Q: The target's only tryptophan lies in a loop at this site, an uncommon landmark for a binder to meet. The target is a DUF4262 domain-containing protein from Vibrio vulnificus, and the binder is a minibinder of 89 residues. What do we start from, and how solid are the verdicts?
Target sequence: MIMHPQIKKSISTHGQLVLGTPDFAYSIGRSSIGQPDLIVCTGSIRTNHYLLNMVHLHLIATDGKLGITTELIKSNQGQPWPVEIILLERNDELLNNYVVQAEYFYECNPQYVKDTIQYAQVLLPDANGLLPHQENYDHEGFPQTLLKAVSFSQ
Starting binder, the first parent sequence: MSELIKALADFKKYMNVDDDDFDEAAETLQRLLEKKGVDVSKLTDRQIDGAEYVVNQIVLFGLDDEEEMYKRFLKAAAKPEHPHDKYFQ

A: No measured affinities back these verdicts: structures and outcomes alike are computed predictions. Each round tests its edits on the parent sequence, which changes only when a round scores above it.

Q: Begin with Q57E, on binder helix 3. A neutral side chain becomes an acid of similar size. What happens?

A: Q57E is predicted to be harmful, so the parent sequence stays. Q57 has no steady contact with the target, and E57 only grazes the target's G20. The contacts explain little; perhaps a new charge without a partner is a cost.

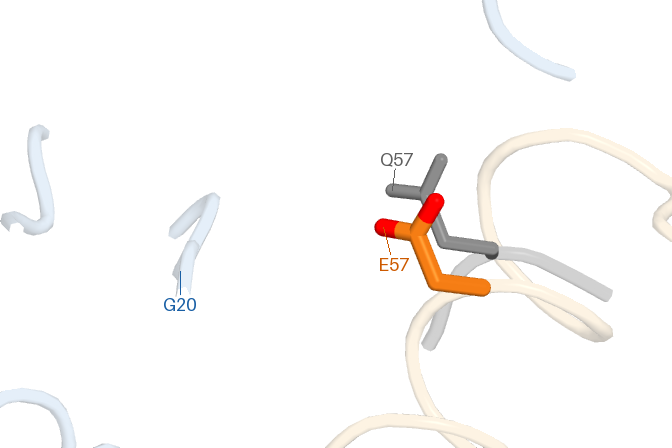
Close-up of Q57E beside the target's G20, with the old side chain in gray, the new one in orange and the target in blue. Dashes in these pictures mark polar contacts in a single prediction; the text follows the consensus of the predictions, so the two can differ.

Q: Next is H84F, on binder helix 5. One aromatic ring replaces another, but the new one is nonpolar.

A: This edit scores below the parent sequence and is dropped. H84 hydrogen-bonds to the target's T42 and to the backbone of its P125, while resting against T42, L124 and F142. F84 keeps that packing and adds Q144, but loses both hydrogen bonds, and neighboring H82 loses its own to T42 and P143. The likely reason is that phenylalanine's side chain cannot hydrogen-bond.

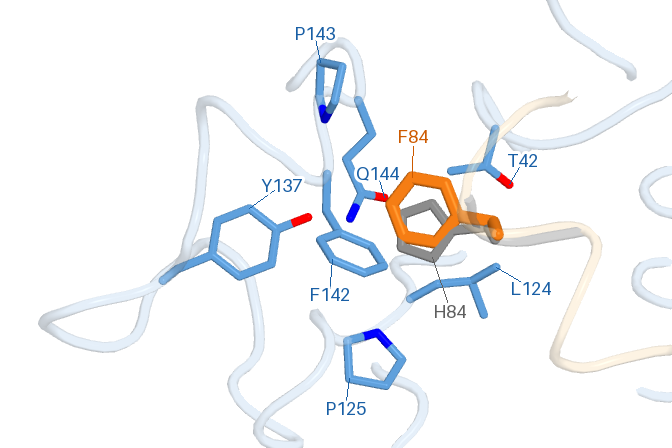
Close-up of H84F with the target's T42, L124, P125, Y137, F142, P143 and Q144.

Q: What about N56Y, on binder helix 3, where a small amide becomes a large aromatic?

A: N56Y is predicted to be harmful, and the parent sequence is kept. N56 makes only light contact with the target's V18, L19, G20 and H49. Y56 packs against L19 and H49 and hydrogen-bonds to the backbone of V18 and L19, yet binder L60 loses its contact with L17. The added contacts don't explain the verdict; the ring's bulk may disturb its surroundings.

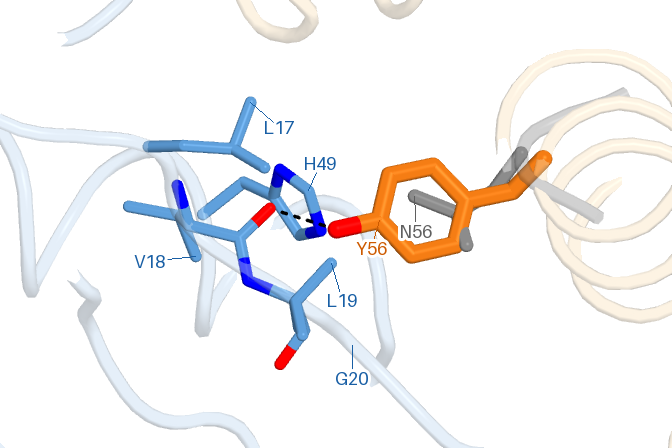
Close-up of N56Y with the target's L17, V18, L19, G20 and H49.

Q: Take Y14H, on binder helix 1: a smaller, more polar ring.

A: Y14H is predicted to be harmless, with no gain to carry forward. Y14 packs against the target's R46, H49 and Y50, and its backbone hydrogen-bonds to N53. H14 gives up R46 but keeps the rest, which may be why little changes.

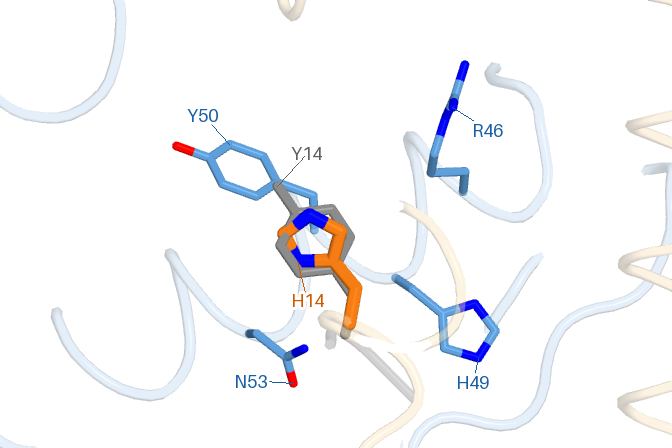
Close-up of Y14H with the target's R46, H49, Y50 and N53.

Q: Now two edits together, F61H/H82V. F61 is on binder helix 3; H82 is in a loop.

A: The pair scores below the parent sequence, which stands. F61 packs against the target's M1, L19 and Q101; H61 touches I2 and L19 instead. H82 hydrogen-bonds to T42 and to the backbone of P143, while V82 merely leans on G43. Valine's side chain has no polar group to replace those bonds, a plausible cost, but the round cannot divide the blame between the edits.

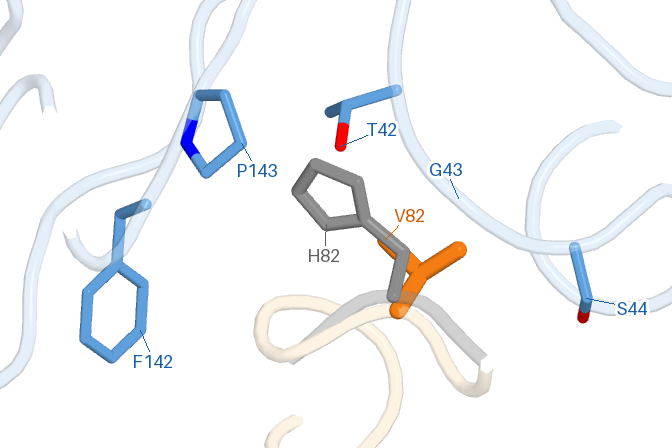
Close-up of H82V with the target's T42, G43, S44, F142 and P143.

Q: Another pair: N16D/L60M. The first is in a binder loop and adds a charge; the second, on helix 3, swaps one nonpolar side chain for another.

A: Together they are predicted to be harmful, so neither is carried forward. N16 hydrogen-bonds to the target's N53, and through its backbone to S10. D16 loses both, bonding instead to H14 and, through its backbone, to Q6. M60 keeps L17 and adds Q6. Elsewhere, binder D18 loses its salt bridge with K9, while binder D10 gains one with R46. Losing established polar contacts may outweigh the new ones, though neither edit can be singled out.

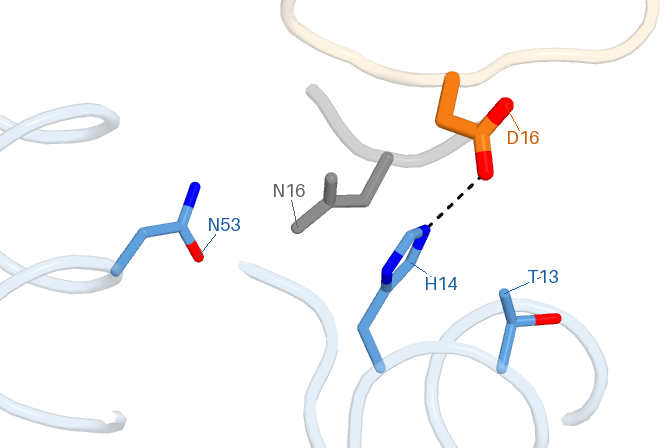
Close-up of N16D with the target's T13, H14 and N53.

Q: And L60F alone, on binder helix 3, where leucine becomes a bulkier aromatic?

A: L60F scores below the parent sequence, which remains in place. L60 packs against the target's L17; F60 reaches Q6 and I7 as well. But binder F11 loses I45, and D18 loses its backbone hydrogen bond to Q6. Perhaps the larger ring fits only by shifting its neighbors.

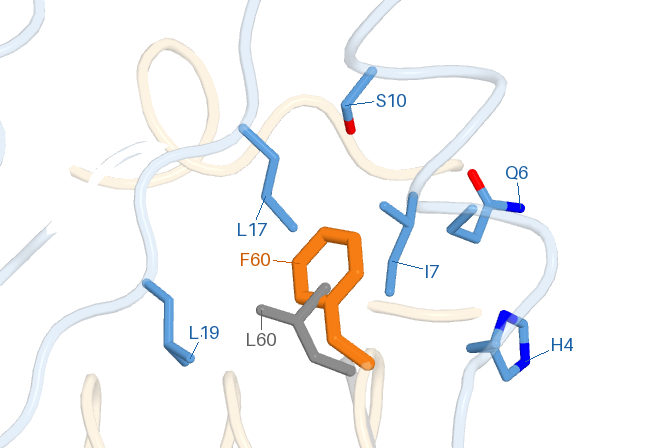
Close-up of L60F with the target's H4, Q6, I7, S10, L17 and L19.

Q: Consider F88M, on binder helix 5: a flexible nonpolar chain in place of a ring.

A: F88M is predicted to be harmful and goes no further. F88 packs against the target's T47, Y50, L51, M54, I73 and L124, whereas M88 has no steady contact with the target in this model. Losing that much nonpolar packing is a likely cause.

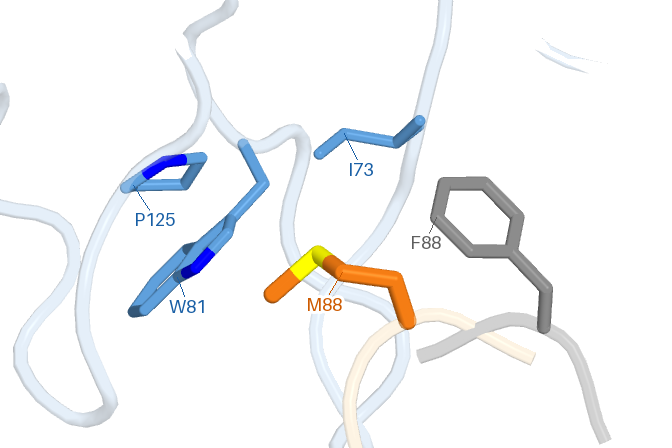
Close-up of F88M, the old binder laid onto the new pose, with the target's I73, W81 and P125.

Q: D21L, on binder helix 2, turns an acid into a nonpolar side chain. How does it fare?

A: D21L is predicted to be helpful and joins the parent sequence. D21 scarcely meets the target's Q6, while L21 packs against it, and binder D18 now rests on Q6 and K9 too. A larger nonpolar side chain probably covers this spot better than a short charged one.

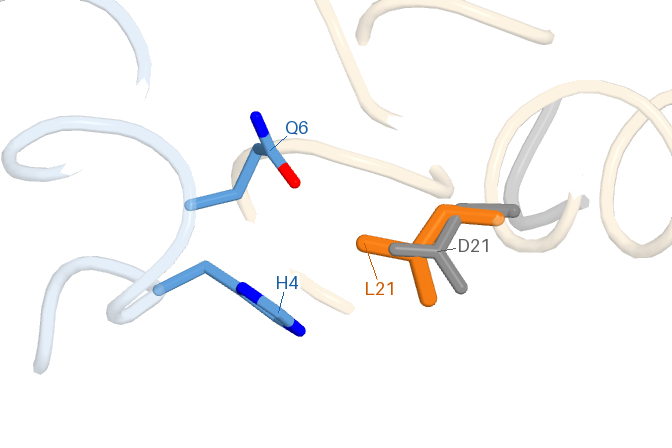
Close-up of D21L with the target's H4 and Q6.

Q: On that updated parent, the edit is D18V, in a binder loop: again an acid becomes nonpolar.

A: D18V scores far below the parent sequence and is rejected. D18 forms a salt bridge with the target's K9, and its backbone hydrogen-bonds to Q6. V18 keeps only packing on Q6. An uncharged valine cannot pair with the lysine, which probably accounts for much of the loss.

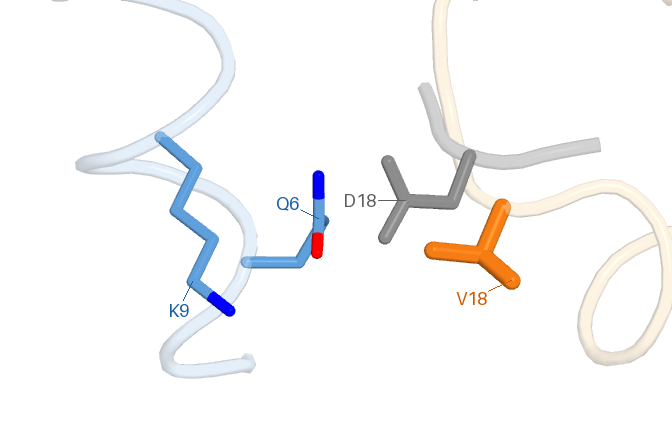
Close-up of D18V with the target's Q6 and K9.

Q: Position 82 returns with H82N, a smaller polar side chain in the same binder loop.

A: H82N scores above the parent sequence and is carried forward. N82 keeps the hydrogen bond to the target's T42 and the packing on G43, but gives up P143. Binder H84 gains a hydrogen bond to Y137 and packing on Q144. A compact side chain that can still hydrogen-bond seems to suit this spot.

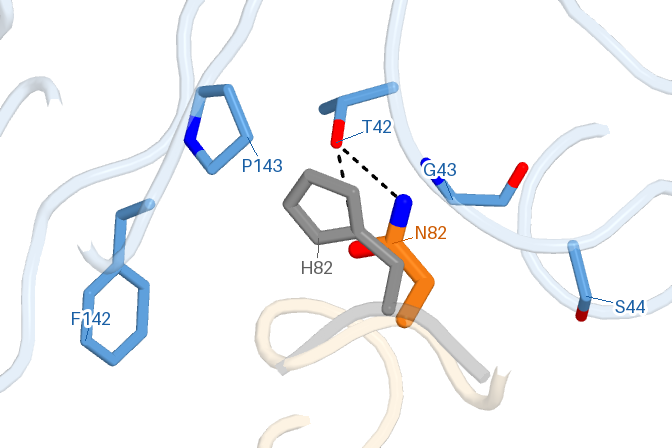
Close-up of H82N with the target's T42, G43, S44, F142 and P143.

Q: Next, N56Q/Y87F. On helix 3 an amide grows longer; on helix 5 a tyrosine loses its hydroxyl.

A: The pair is predicted to be helpful, and both edits enter the parent sequence. Q56 packs against the target's L19 and G20 and hydrogen-bonds to H49 and to the backbone of G20, where N56 has only light contacts. F87 loses Y87's hydrogen bonds to the backbone of P125 and D126, but still packs against I73, W81 and P125, and adds F142. The longer amide's new bonds may help, yet the credit stays shared.

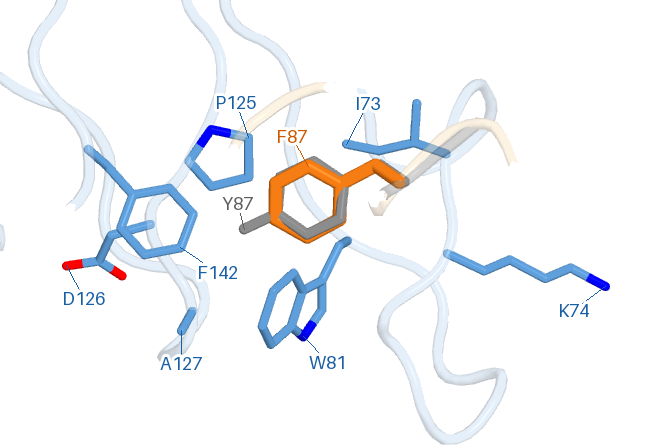
Close-up of Y87F with the target's I73, K74, W81, P125, D126, A127 and F142.

Q: Does Y14H, on binder helix 1, behave the same way in this new parent?

A: No: here Y14H is predicted to be harmful, and Y14 stays. As before, H14 loses the target's R46 and keeps H49, Y50 and the backbone bond to N53. This time binder D49 also loses its salt bridge with R46, though it gains contacts with S44 and I45. Weaker hold on R46 may matter, but the contacts don't settle why the verdict changes.

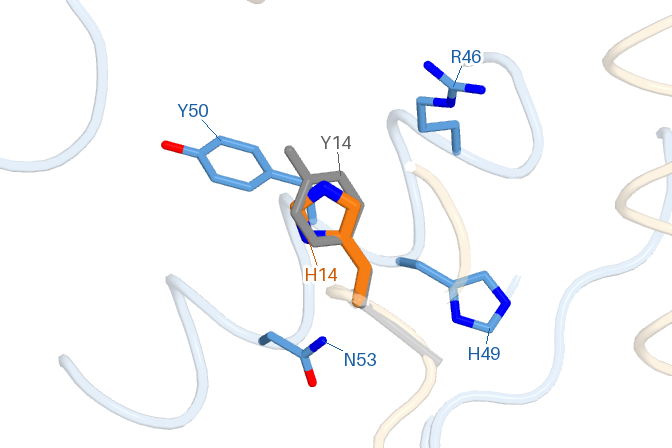
Close-up of Y14H in the later parent sequence, with the target's R46, H49, Y50 and N53.

Q: Then D45N/Y53W, both on binder helix 3: one removes a charge, the other enlarges an aromatic.

A: This round scores below the parent sequence, which is unchanged. Residue 45 has no steady target contact before or after. Y53 packs against the target's T21, P22 and I45; W53 loses T21. D49 again trades its salt bridge with R46 for contacts with S44 and I45. The larger ring may fit less well, but the edits aren't tested apart.

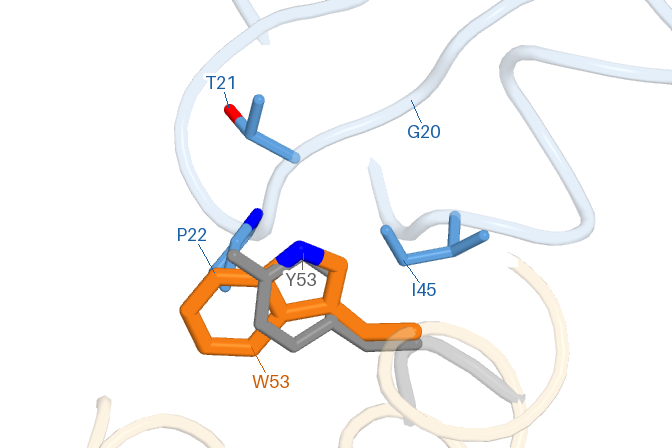
Close-up of Y53W with the target's G20, T21, P22 and I45.

Q: K86Q, on binder helix 5, replaces a positive charge with a neutral amide.

A: K86Q is predicted to be harmless, and K86 is retained. K86 only brushes the target's N76; Q86 hydrogen-bonds to it and packs against F142. The contacts don't show why these additions bring no gain.

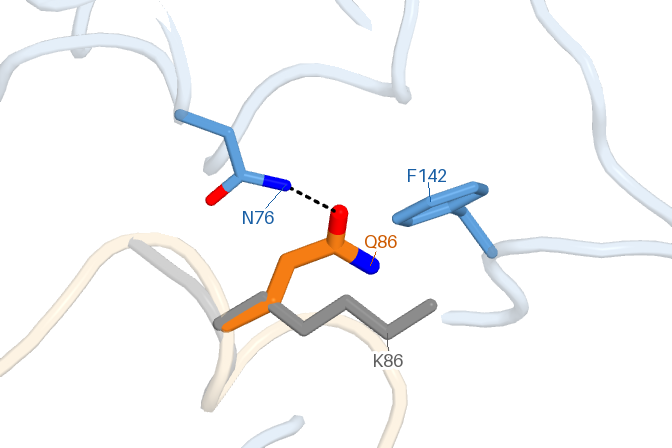
Close-up of K86Q with the target's N76 and F142.

Q: E52L, on binder helix 3, exchanges an acid for a nonpolar side chain.

A: E52L is predicted to be harmful, so E52 remains. E52 packs against the target's I45 and R46 and forms a salt bridge with R46. L52 keeps only packing on R46, and D49's salt bridge to the same arginine also disappears. Leucine has no charge to offer R46, a likely reason for the drop.

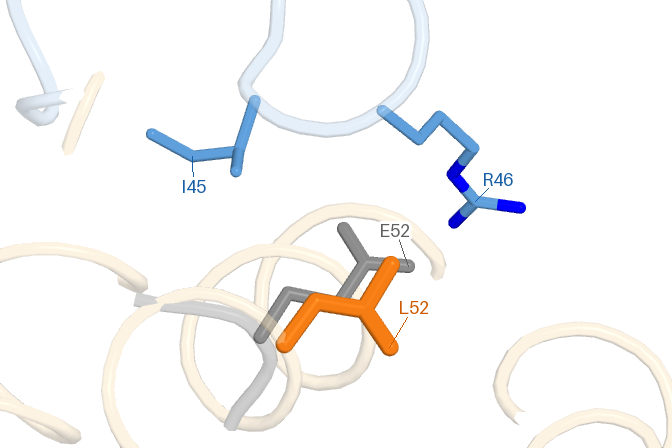
Close-up of E52L with the target's I45 and R46.

Q: Finally, F88M again, on helix 5 of the current parent.

A: Now F88M is predicted to be harmless, but it isn't adopted. M88 still packs against the target's T47, Y50 and I73, losing L51 and L124. Keeping part of the nonpolar contact may be what separates this result from the earlier one.

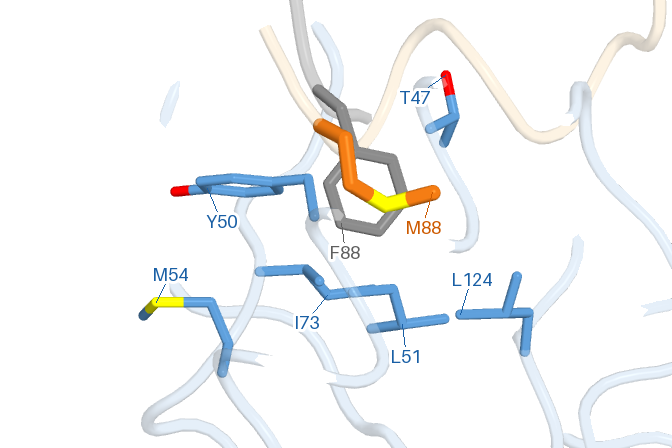
Close-up of F88M in the later parent sequence, with the target's T47, Y50, L51, M54, I73 and L124.

Q: Which sequence stands at the end?

A: The best design carries D21L, H82N, N56Q and Y87F, and is predicted to be far better than the start.
Final binder: MSELIKALADFKKYMNVDDDLFDEAAETLQRLLEKKGVDVSKLTDRQIDGAEYVVQQIVLFGLDDEEEMYKRFLKAAAKPENPHDKFFQ

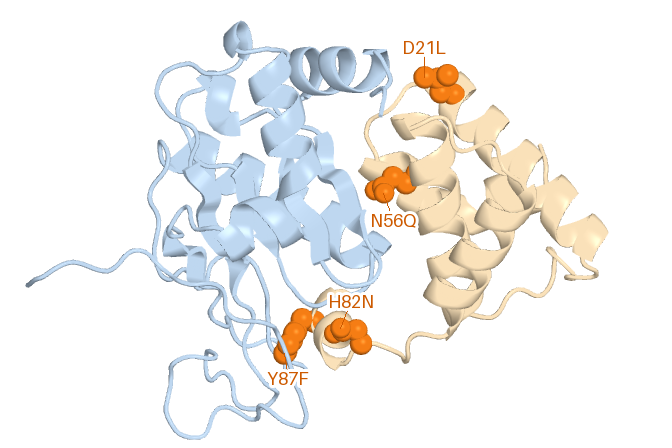
The whole final complex, target in pale blue and binder in pale orange, with the side chains that differ from the start as orange spheres.

Q: So what does this target want from a binder?

A: The predictions favor acids facing its basic residues: D18 for the target's K9 and E52 for its R46. Nonpolar replacements at both score lower, D18V by a wide margin.

They favor hydrogen-bonding side chains near T42: histidine at 84, and compact asparagine at 82. Valine at 82 fares badly, though only alongside F61H.

Nonpolar packing matters too. Leucine suits 21, and leucine beats phenylalanine at 60. Position 88 wants a nonpolar side chain that stays in contact; phenylalanine is the safer choice, since methionine's verdict depends on the parent. Tyrosine is likewise safer than histidine at 14.

Some lessons stay tentative. Glutamine at 56 and phenylalanine at 87, which packs by the tryptophan W81, succeed only as a pair, while tyrosine at 56 scores lower by itself. Keeping N16, Y53 and F61 is prudent, but their replacements are tested only in company.

What to avoid is giving up a salt bridge or hydrogen bond for grease, adding bulk where the fit is already good, or placing a charge without a partner, as Q57E may do. Nor do extra contacts guarantee a better prediction: N56Y and L60F both gain some and still score lower.